Target: acyl carrier protein, numbered along the chain shown: MPETIEERVLKVIAKTQRIPVETVTPQSSFEELGIDSMDSINILFDLESEFEVEIDDEQARHIRYVHEMIAGVTKLLEAKEKASQES
Binder, a nanobody numbered sequentially, the first parent sequence: QVQLQESGGGLVQAGGSLRLSCAASGRTLSDYFMGWFRKAPGKEREFVAAIGKLGSRTYYADSVKGRFAFSRDNAKNTVYLQMNSLKPEDTAVYYCVASKGAGFHYPDADGYDYWGQGTQVTVSS

Nothing here has been measured at the bench: the structures and the effects on binding are all computed by a model.

Round 1 combines Lys53→Glu + Phe104→Ser + His105→Gln + Tyr106→Trp. In the parent sequence, Lys53 in CDR2 hydrogen-bonds to the target's Ser49 and packs against it. The other three sit in CDR3. Phe104 lies on the target's Phe45 and makes a backbone hydrogen bond to Asn42, His105 only grazes Thr16, Arg18 and Asn42, and Tyr106 packs against Met38, Ile41 and Asn42. For this variant, binding to the target probably deteriorates, and by a wide margin. The modelled complex has no pose worth trusting, so no new contacts can be read. One likely contributor is the swap of greasy Phe104 for small, polar Ser opposite Phe45, but four mutations arrive together and none can be blamed alone. The parent sequence stays.

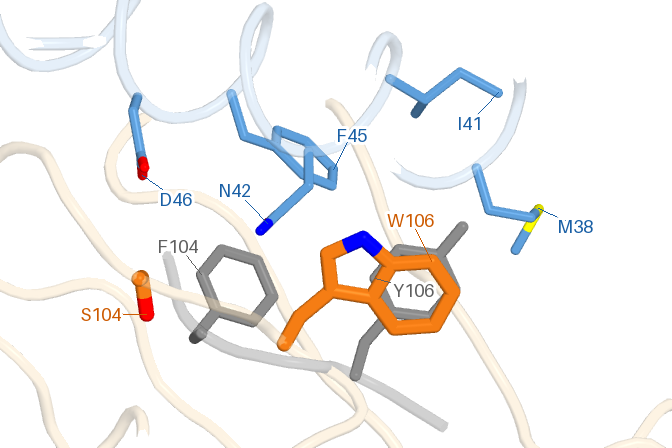
Close-up of Tyr106→Trp and Phe104→Ser, old side chains gray and new ones orange, with the target's Met38, Ile41, Asn42, Phe45 and Asp46 in blue. In every panel, a dashed line is a polar contact in that particular model; only those that persist from model to model count as bonds in the text.

Round 2 returns to CDR3 with His105→Arg + Tyr106→Met. His105 still has only loose contact with the target's Thr16, Arg18 and Asn42, while Tyr106 covers Met38, Ile41 and Asn42. Model output for His105→Arg + Tyr106→Met: improved predicted binding to the target. Arg105 now forms a salt bridge with the target's Asp39 and hydrogen-bonds to the backbone of Thr16, although it also sits near the like-charged Arg18. Met106 packs on Ile41, Asn42 and Phe45 and adds a backbone hydrogen bond to Asn42. Binder Tyr59, unmutated, picks up Met38. A positive charge facing Asp39 probably helps, though the two mutations are not separated. This variant becomes the parent sequence.

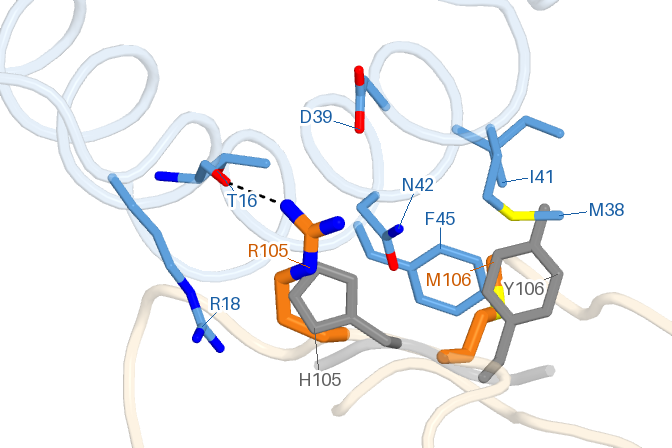
Close-up of Tyr106→Met and His105→Arg, with the target's Thr16, Arg18, Met38, Asp39, Ile41, Asn42 and Phe45 drawn.

Round 3 is a single mutation, Ala102→Lys, in CDR3. Ala102 lies at the edge of the interface, with slight contact to the target's Lys15 and Asp46. log: mut=Ala102→Lys vs ref=the parent sequence -> better, as predicted. Lys102 itself still touches little, only Lys15. The gains appear in its neighbors: the backbones of Gly101 and Phe104 each hydrogen-bond to Lys15, and binder Asp108 forms a salt bridge with Arg18. The new side chain's own contacts don't explain the improvement, so a small resettling of the loop is the likelier source. Lys102 is carried forward in the parent sequence.

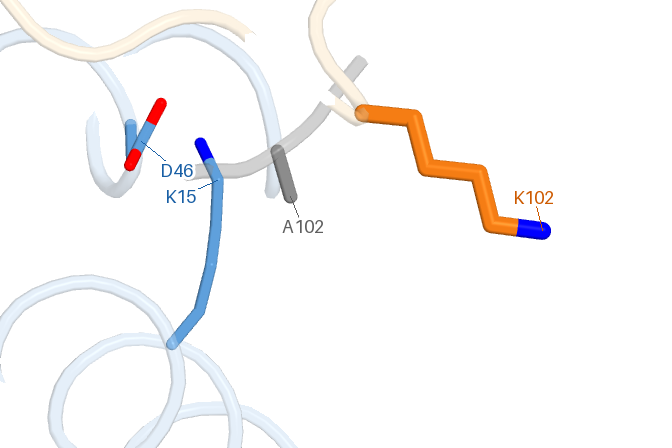
Close-up of Ala102→Lys, with the target's Lys15 and Asp46 drawn.

Round 4 tries Gly52→Asn + Arg57→Asn + Tyr59→Arg + Arg105→Asn. In CDR2, Gly52 just brushes the target's Phe45. Arg57 packs on Leu44, Phe45 and Glu48, forms salt bridges with Glu48 and Asp57, and hydrogen-bonds to the backbone of Ile55. Tyr59 packs on Met38, Ile41 and Phe45. In CDR3, Arg105 holds Asp39 and the backbone of Thr16. For this variant, binding to the target probably deteriorates badly. The model offers no reliable placement of the new side chains. Two arginines that pair with target acids become neutral, which is a plausible part of the loss, but the four mutations can't be told apart. The parent sequence is unchanged.

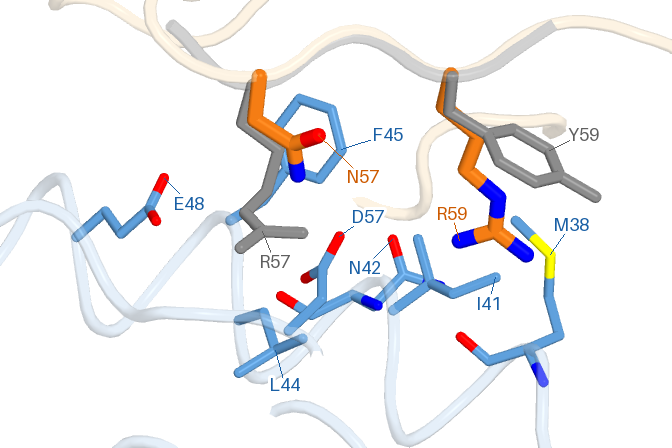
Close-up of Arg57→Asn and Tyr59→Arg, laid onto the parent's pose, with the target's Met38, Ile41, Asn42, Leu44, Phe45, Glu48 and Asp57 drawn.

Round 5 pairs Arg57→Lys in CDR2 with Gly101→Glu in CDR3. Arg57 has the packing, salt bridges and hydrogen bond just described, and Gly101 gives a backbone hydrogen bond to the target's Lys15. Model output for Arg57→Lys + Gly101→Glu: strongly impaired predicted binding to the target. Yet Lys57 keeps every listed contact of Arg57, and Ser56 even gains a hydrogen bond to Glu48. The visible losses lie elsewhere: Glu101 has no steady contact, Phe104 drops its backbone bond to Lys15, and Ala50 no longer packs on Phe45. Suspicion therefore leans toward position 101, without proof. The parent sequence stays as it was.

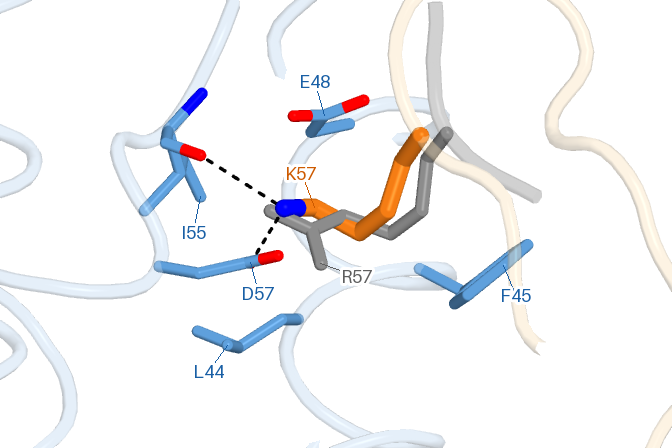
Close-up of Arg57→Lys, with the target's Leu44, Phe45, Glu48, Ile55 and Asp57 drawn.

Round 6 carries Phe33→His in CDR1 and Met106→Ser in CDR3. Phe33 packs on the target's Phe45 and Ser49. Met106 packs on Met38, Asn42 and Phe45 and makes a backbone hydrogen bond to Asn42. log: mut=Phe33→His + Met106→Ser vs ref=the parent sequence -> far worse, by prediction. The computed complex is too uncertain to show what His33 or Ser106 would touch. Both mutations put a more polar side chain where a greasy one covers Phe45, and this probably weakens the packing, though their shares are unknown. Neither is kept.

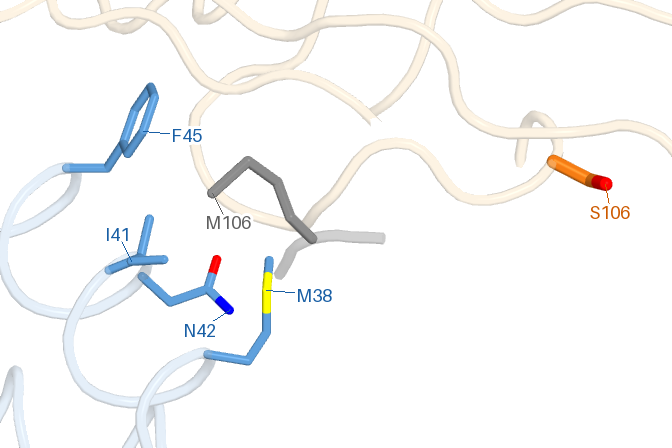
Close-up of Met106→Ser, laid onto the parent's pose, with the target's Met38, Ile41, Asn42 and Phe45 drawn.

Round 7 is Ala50→Val alone, in CDR2. Ala50 is a small side chain resting on the target's Phe45. For the Ala50→Val variant, predicted binding to the target persists about unchanged. Val50 packs on the same Phe45, and Met106 regains contact with Ile41. Both side chains are small and nonpolar, which likely explains why the exchange costs nothing and brings no clear gain. The parent sequence keeps Ala50.

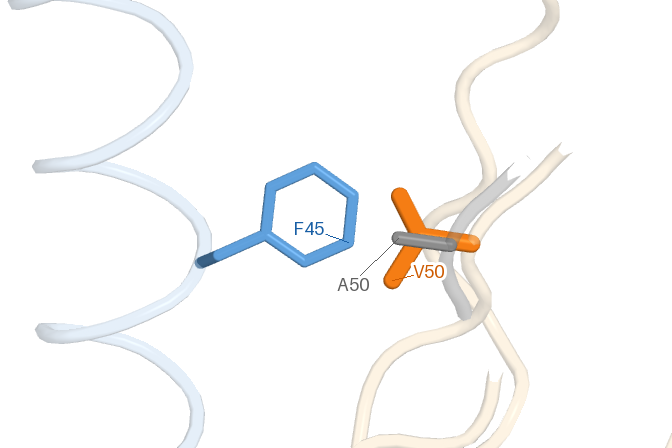
Close-up of Ala50→Val, with the target's Phe45 drawn.

Round 8 changes four positions: Thr58→Ile + Gly101→Trp + Lys102→Trp + Arg105→Asp. Thr58 in CDR2 only skims the target's Phe45. In CDR3, Gly101 has its backbone bond to Lys15, Lys102 lies loosely by Lys15, and Arg105 pairs with Asp39 while hydrogen-bonding to the backbone of Thr16. Model output for this variant: severely impaired predicted binding to the target. No dependable contacts emerge for the new residues. Asp105 would place a negative charge where the parent pairs with Asp39, a likely penalty, but two bulky tryptophans enter the same loop and cloud the reading. The parent sequence remains.

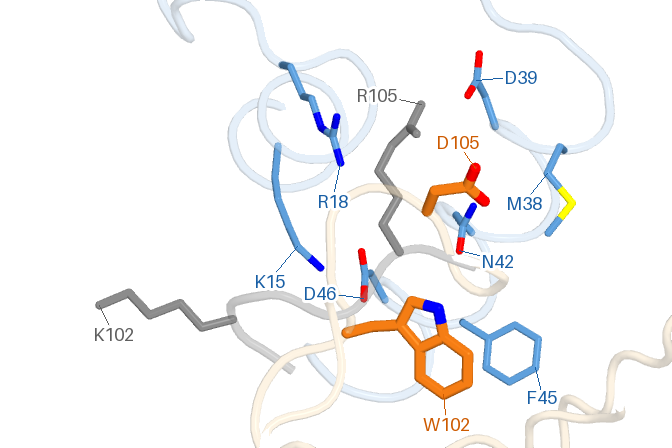
Close-up of Arg105→Asp and Lys102→Trp, laid onto the parent's pose, with the target's Lys15, Arg18, Met38, Asp39, Asn42, Phe45 and Asp46 drawn.

Round 9 joins Ile51→Phe in CDR2 to Asp108→Pro in CDR3. Ile51 has marginal contact with the target's Phe45, and Asp108 forms a salt bridge with Arg18. log: mut=Ile51→Phe + Asp108→Pro vs ref=the parent sequence -> far worse in the model. The predicted pose is not firm enough to interpret. Proline has no charge to offer Arg18, so losing that pairing may contribute, but the larger Phe51 is an equally open suspect. The parent sequence goes on without either mutation.

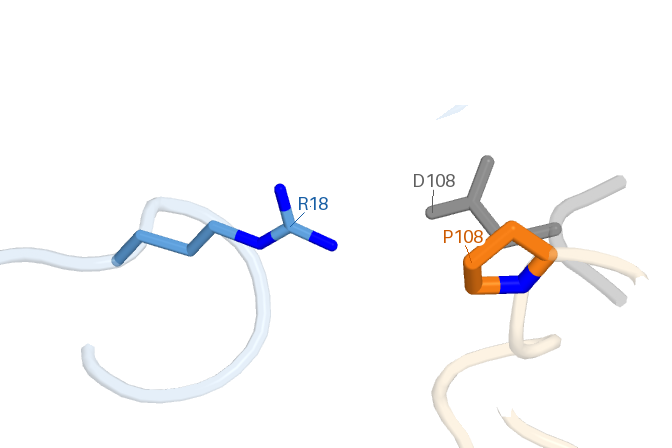
Close-up of Asp108→Pro, laid onto the parent's pose, with the target's Arg18 drawn.

Round 10 stays in CDR2 with Gly52→Asp + Ser56→Arg. Gly52 lightly touches the target's Phe45, and Ser56 packs on Glu54. For this variant, binding to the target probably deteriorates by a large margin. Again the modelled arrangement is too unsure to give contacts. By charge alone Arg56 should suit Glu54, whereas Asp52 brings a negative charge toward a surface already rich in glutamate. That makes Asp52 the likelier problem, but the pair is never split. Gly52 and Ser56 stay.

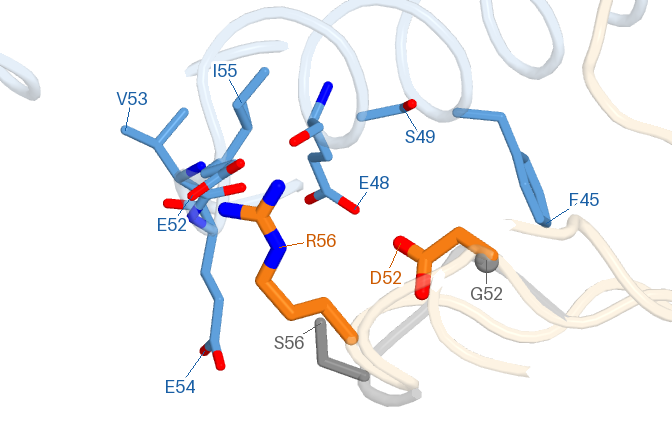
Close-up of Ser56→Arg and Gly52→Asp, laid onto the parent's pose, with the target's Phe45, Glu48, Ser49, Glu52, Val53, Glu54 and Ile55 drawn.

Round 11 tests Phe104→Leu + Arg105→Val in CDR3. Phe104 packs on the target's Phe45 and hydrogen-bonds through its backbone to Lys15. Arg105 reaches Asp39 and the backbone of Thr16, and lies against Arg18. Model output for Phe104→Leu + Arg105→Val: heavily impaired predicted binding to the target. This time the contacts can be read. Leu104 only grazes Arg18 and Asn42, and Val105 only grazes Asn42. Ala50 loses Phe45, Met106 loses its packing on Asn42, and Asp108 loses Arg18. Val105 cannot replace the charge of arginine, and Leu104 lacks the aromatic ring, so both probably matter. The parent sequence is retained.

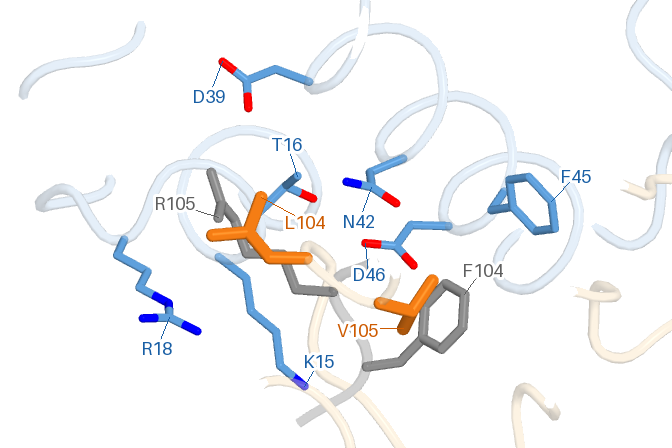
Close-up of Arg105→Val and Phe104→Leu, with the target's Lys15, Thr16, Arg18, Asp39, Asn42, Phe45 and Asp46 drawn.

Round 12 is Pro107→Tyr alone, in CDR3. Pro107 makes only slight contact with the target's Met38. log: mut=Pro107→Tyr vs ref=the parent sequence -> far worse, as computed. Locally the mutation looks favorable: Tyr107 packs on Met38, Met106 regains Ile41, and the Gly103 backbone hydrogen-bonds to Arg18. Against that, the backbones of Gly101 and Phe104 both lose Lys15, and Ala50 comes off Phe45. The likely cost is this disturbance of neighboring contacts, not a poor fit of tyrosine to methionine. Pro107 stays in the parent sequence.

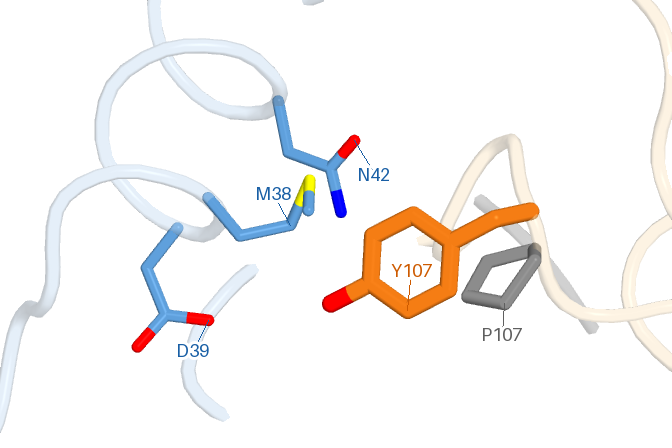
Close-up of Pro107→Tyr, with the target's Met38, Asp39 and Asn42 drawn.

Round 13 combines Phe33→Met + Ala50→Val + Pro107→Tyr + Gly111→Ser. Phe33 packs on the target's Phe45 and Ser49, Ala50 on Phe45, Pro107 barely on Met38, and Gly111, in CDR3, has no steady target contact. For this variant, binding to the target probably improves. Met33 and Val50 keep the contacts of the residues they replace, Tyr107 packs on Met38, and Ser111 still touches nothing steadily. Lys53 gains a salt bridge with Glu52 and now hydrogen-bonds to the backbone of Ser49. The backbone bonds from Gly101 and Phe104 to Lys15 are lost here too, so that loss need not be decisive. The new charge pairing at Lys53 may help, but which mutation brings the gain is unresolved. All four enter the parent sequence.

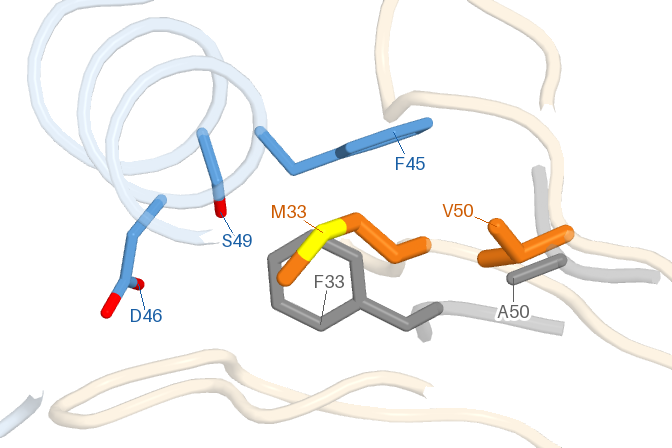
Close-up of Phe33→Met and Ala50→Val, with the target's Phe45, Asp46 and Ser49 drawn.

Round 14 is Leu54→Tyr alone, in CDR2. Leu54 packs on the target's Glu52, Val53 and Glu54. Model output for Leu54→Tyr: impaired predicted binding to the target. Tyr54 keeps only Glu52. Met33 lets go of Ser49, and Lys53 loses its packing on Glu52 and its hydrogen bond to the Ser49 backbone, while Met106 gains Ile41. The larger, more polar tyrosine is probably a poorer match for this spot than compact leucine. Leu54 remains in the parent sequence.

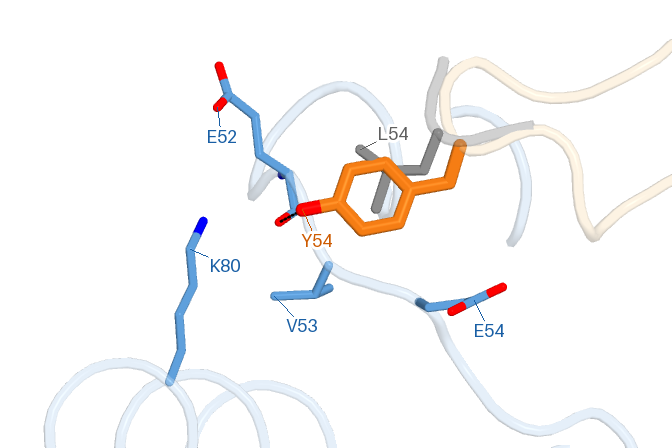
Close-up of Leu54→Tyr, with the target's Glu52, Val53, Glu54 and Lys80 drawn.

Round 15 changes CDR2 at Ile51→Thr + Gly52→Asp + Leu54→Gln + Arg57→Leu. Ile51 and Gly52 skim the target's Phe45, Leu54 covers Glu52, Val53 and Glu54, and Arg57 retains its salt bridges with Glu48 and Asp57. log: mut=Ile51→Thr + Gly52→Asp + Leu54→Gln + Arg57→Leu vs ref=the parent sequence -> far worse, a prediction. Leu57 still packs on Phe45 and Asp57 but holds no salt bridge. Asp52 packs on Phe45 and Glu48 with its negative charge close to Glu48's, Gln54 keeps only Glu54, and Thr51 changes little. Losing a positive charge and adding a negative one beside target acids likely hurts, though the shares are unknown. The parent sequence stands.

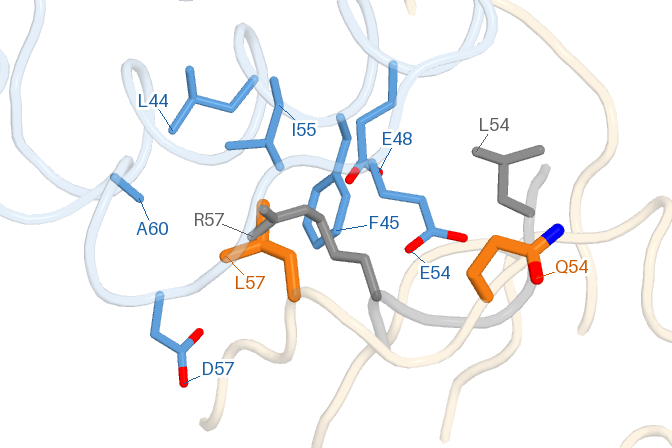
Close-up of Arg57→Leu and Leu54→Gln, with the target's Leu44, Phe45, Glu48, Glu54, Ile55, Asp57 and Ala60 drawn.

Round 16 brings Ile51→Ala + Ser56→Gly + Arg57→Trp in CDR2 and Arg105→Lys in CDR3. Ile51 grazes the target's Phe45, Ser56 packs on Glu54, Arg57 bridges Glu48 and Asp57, and Arg105 hydrogen-bonds to the Thr16 backbone beside Arg18. For this variant, binding to the target probably deteriorates sharply. The model gives no contacts that deserve confidence. Trp57 has bulk but no charge for Glu48 and Asp57, a reasonable partial explanation, while Lys105 at least keeps its charge. The parent sequence is not replaced.

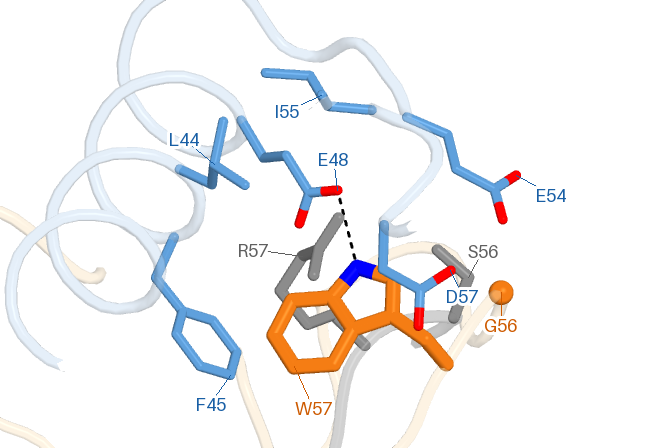
Close-up of Arg57→Trp and Ser56→Gly, laid onto the parent's pose, with the target's Leu44, Phe45, Glu48, Glu54, Ile55 and Asp57 drawn.

Round 17 sets Tyr59→Phe in CDR2 beside Lys100→Thr + Lys102→Arg + Phe104→Arg in CDR3. Tyr59 packs on the target's Met38, Ile41 and Phe45, and Lys100 barely meets Ser49. Lys102 now forms a salt bridge with Glu50 and a backbone hydrogen bond to Asp46. Phe104 packs on Phe45 and Asp46, with a backbone bond to Asp46. Model output for this variant: greatly impaired predicted binding to the target. Phe59 keeps all of tyrosine's packing, but Arg102 and Arg104 have only loose contacts, Thr100 has none that is steady, and Lys53 loses Glu52. Replacing the greasy ring of Phe104 with a charged chain is a likely contributor, not an isolated one. The parent sequence holds.

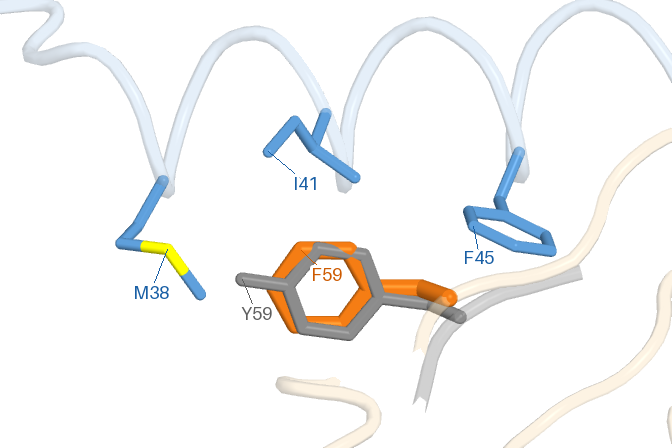
Close-up of Tyr59→Phe, with the target's Met38, Ile41 and Phe45 drawn.

The overall best is therefore the round 13 variant, predicted to bind far better than the first parent sequence. It differs by Phe33→Met, Ala50→Val, Ala102→Lys, His105→Arg, Tyr106→Met, Pro107→Tyr and Gly111→Ser.

Final binder sequence: QVQLQESGGGLVQAGGSLRLSCAASGRTLSDYMMGWFRKAPGKEREFVAVIGKLGSRTYYADSVKGRFAFSRDNAKNTVYLQMNSLKPEDTAVYYCVASKGKGFRMYDADSYDYWGQGTQVTVSS

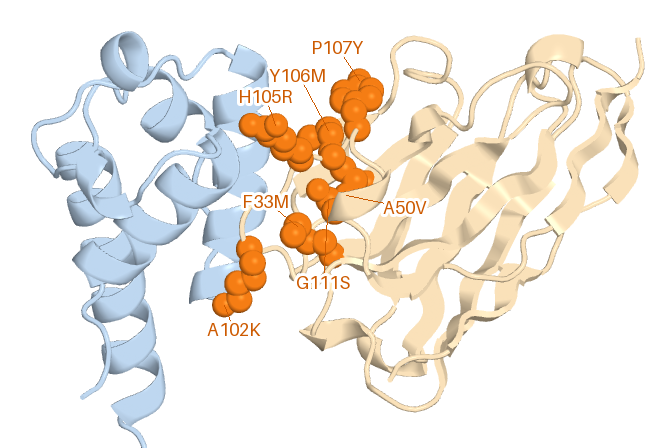
The whole final complex, target pale blue and binder pale orange, with the side chains that differ from the start shown as orange spheres.

Taken together, the predictions favor a binder that covers the target's greasy patch around Met38, Ile41 and Phe45 and brings positive charge to the acids around it. For the patch, they favor Met33, a small nonpolar residue at 50 (Ala and Val score alike), Tyr59, Phe104 and Met106. Ser, Leu and Arg at 104 all appear in losing variants, as do His33 and Ser106, but always in company.

For the acids, Arg57 faces Glu48 and Asp57, and every variant that changes it loses. Lys57 keeps its contacts, however, so arginine itself is not proven essential. Lys53 and Lys102 pair with Glu52 and Glu50 in the final model, and Lys102 is the one charged mutation shown to help by itself. Arg105 arrives in a winning pair, and its replacements all sit in losing combinations. Leu54 is favored over tyrosine by a direct comparison.

What to avoid is less certain: negative charge at 52 or 53, bulk or charge at 101, and loss of Asp108, which can pair with Arg18. Each appears only in mixed variants. Tyr107 carries the plainest warning about context, since alone it is predicted to hurt, yet it belongs to the best design.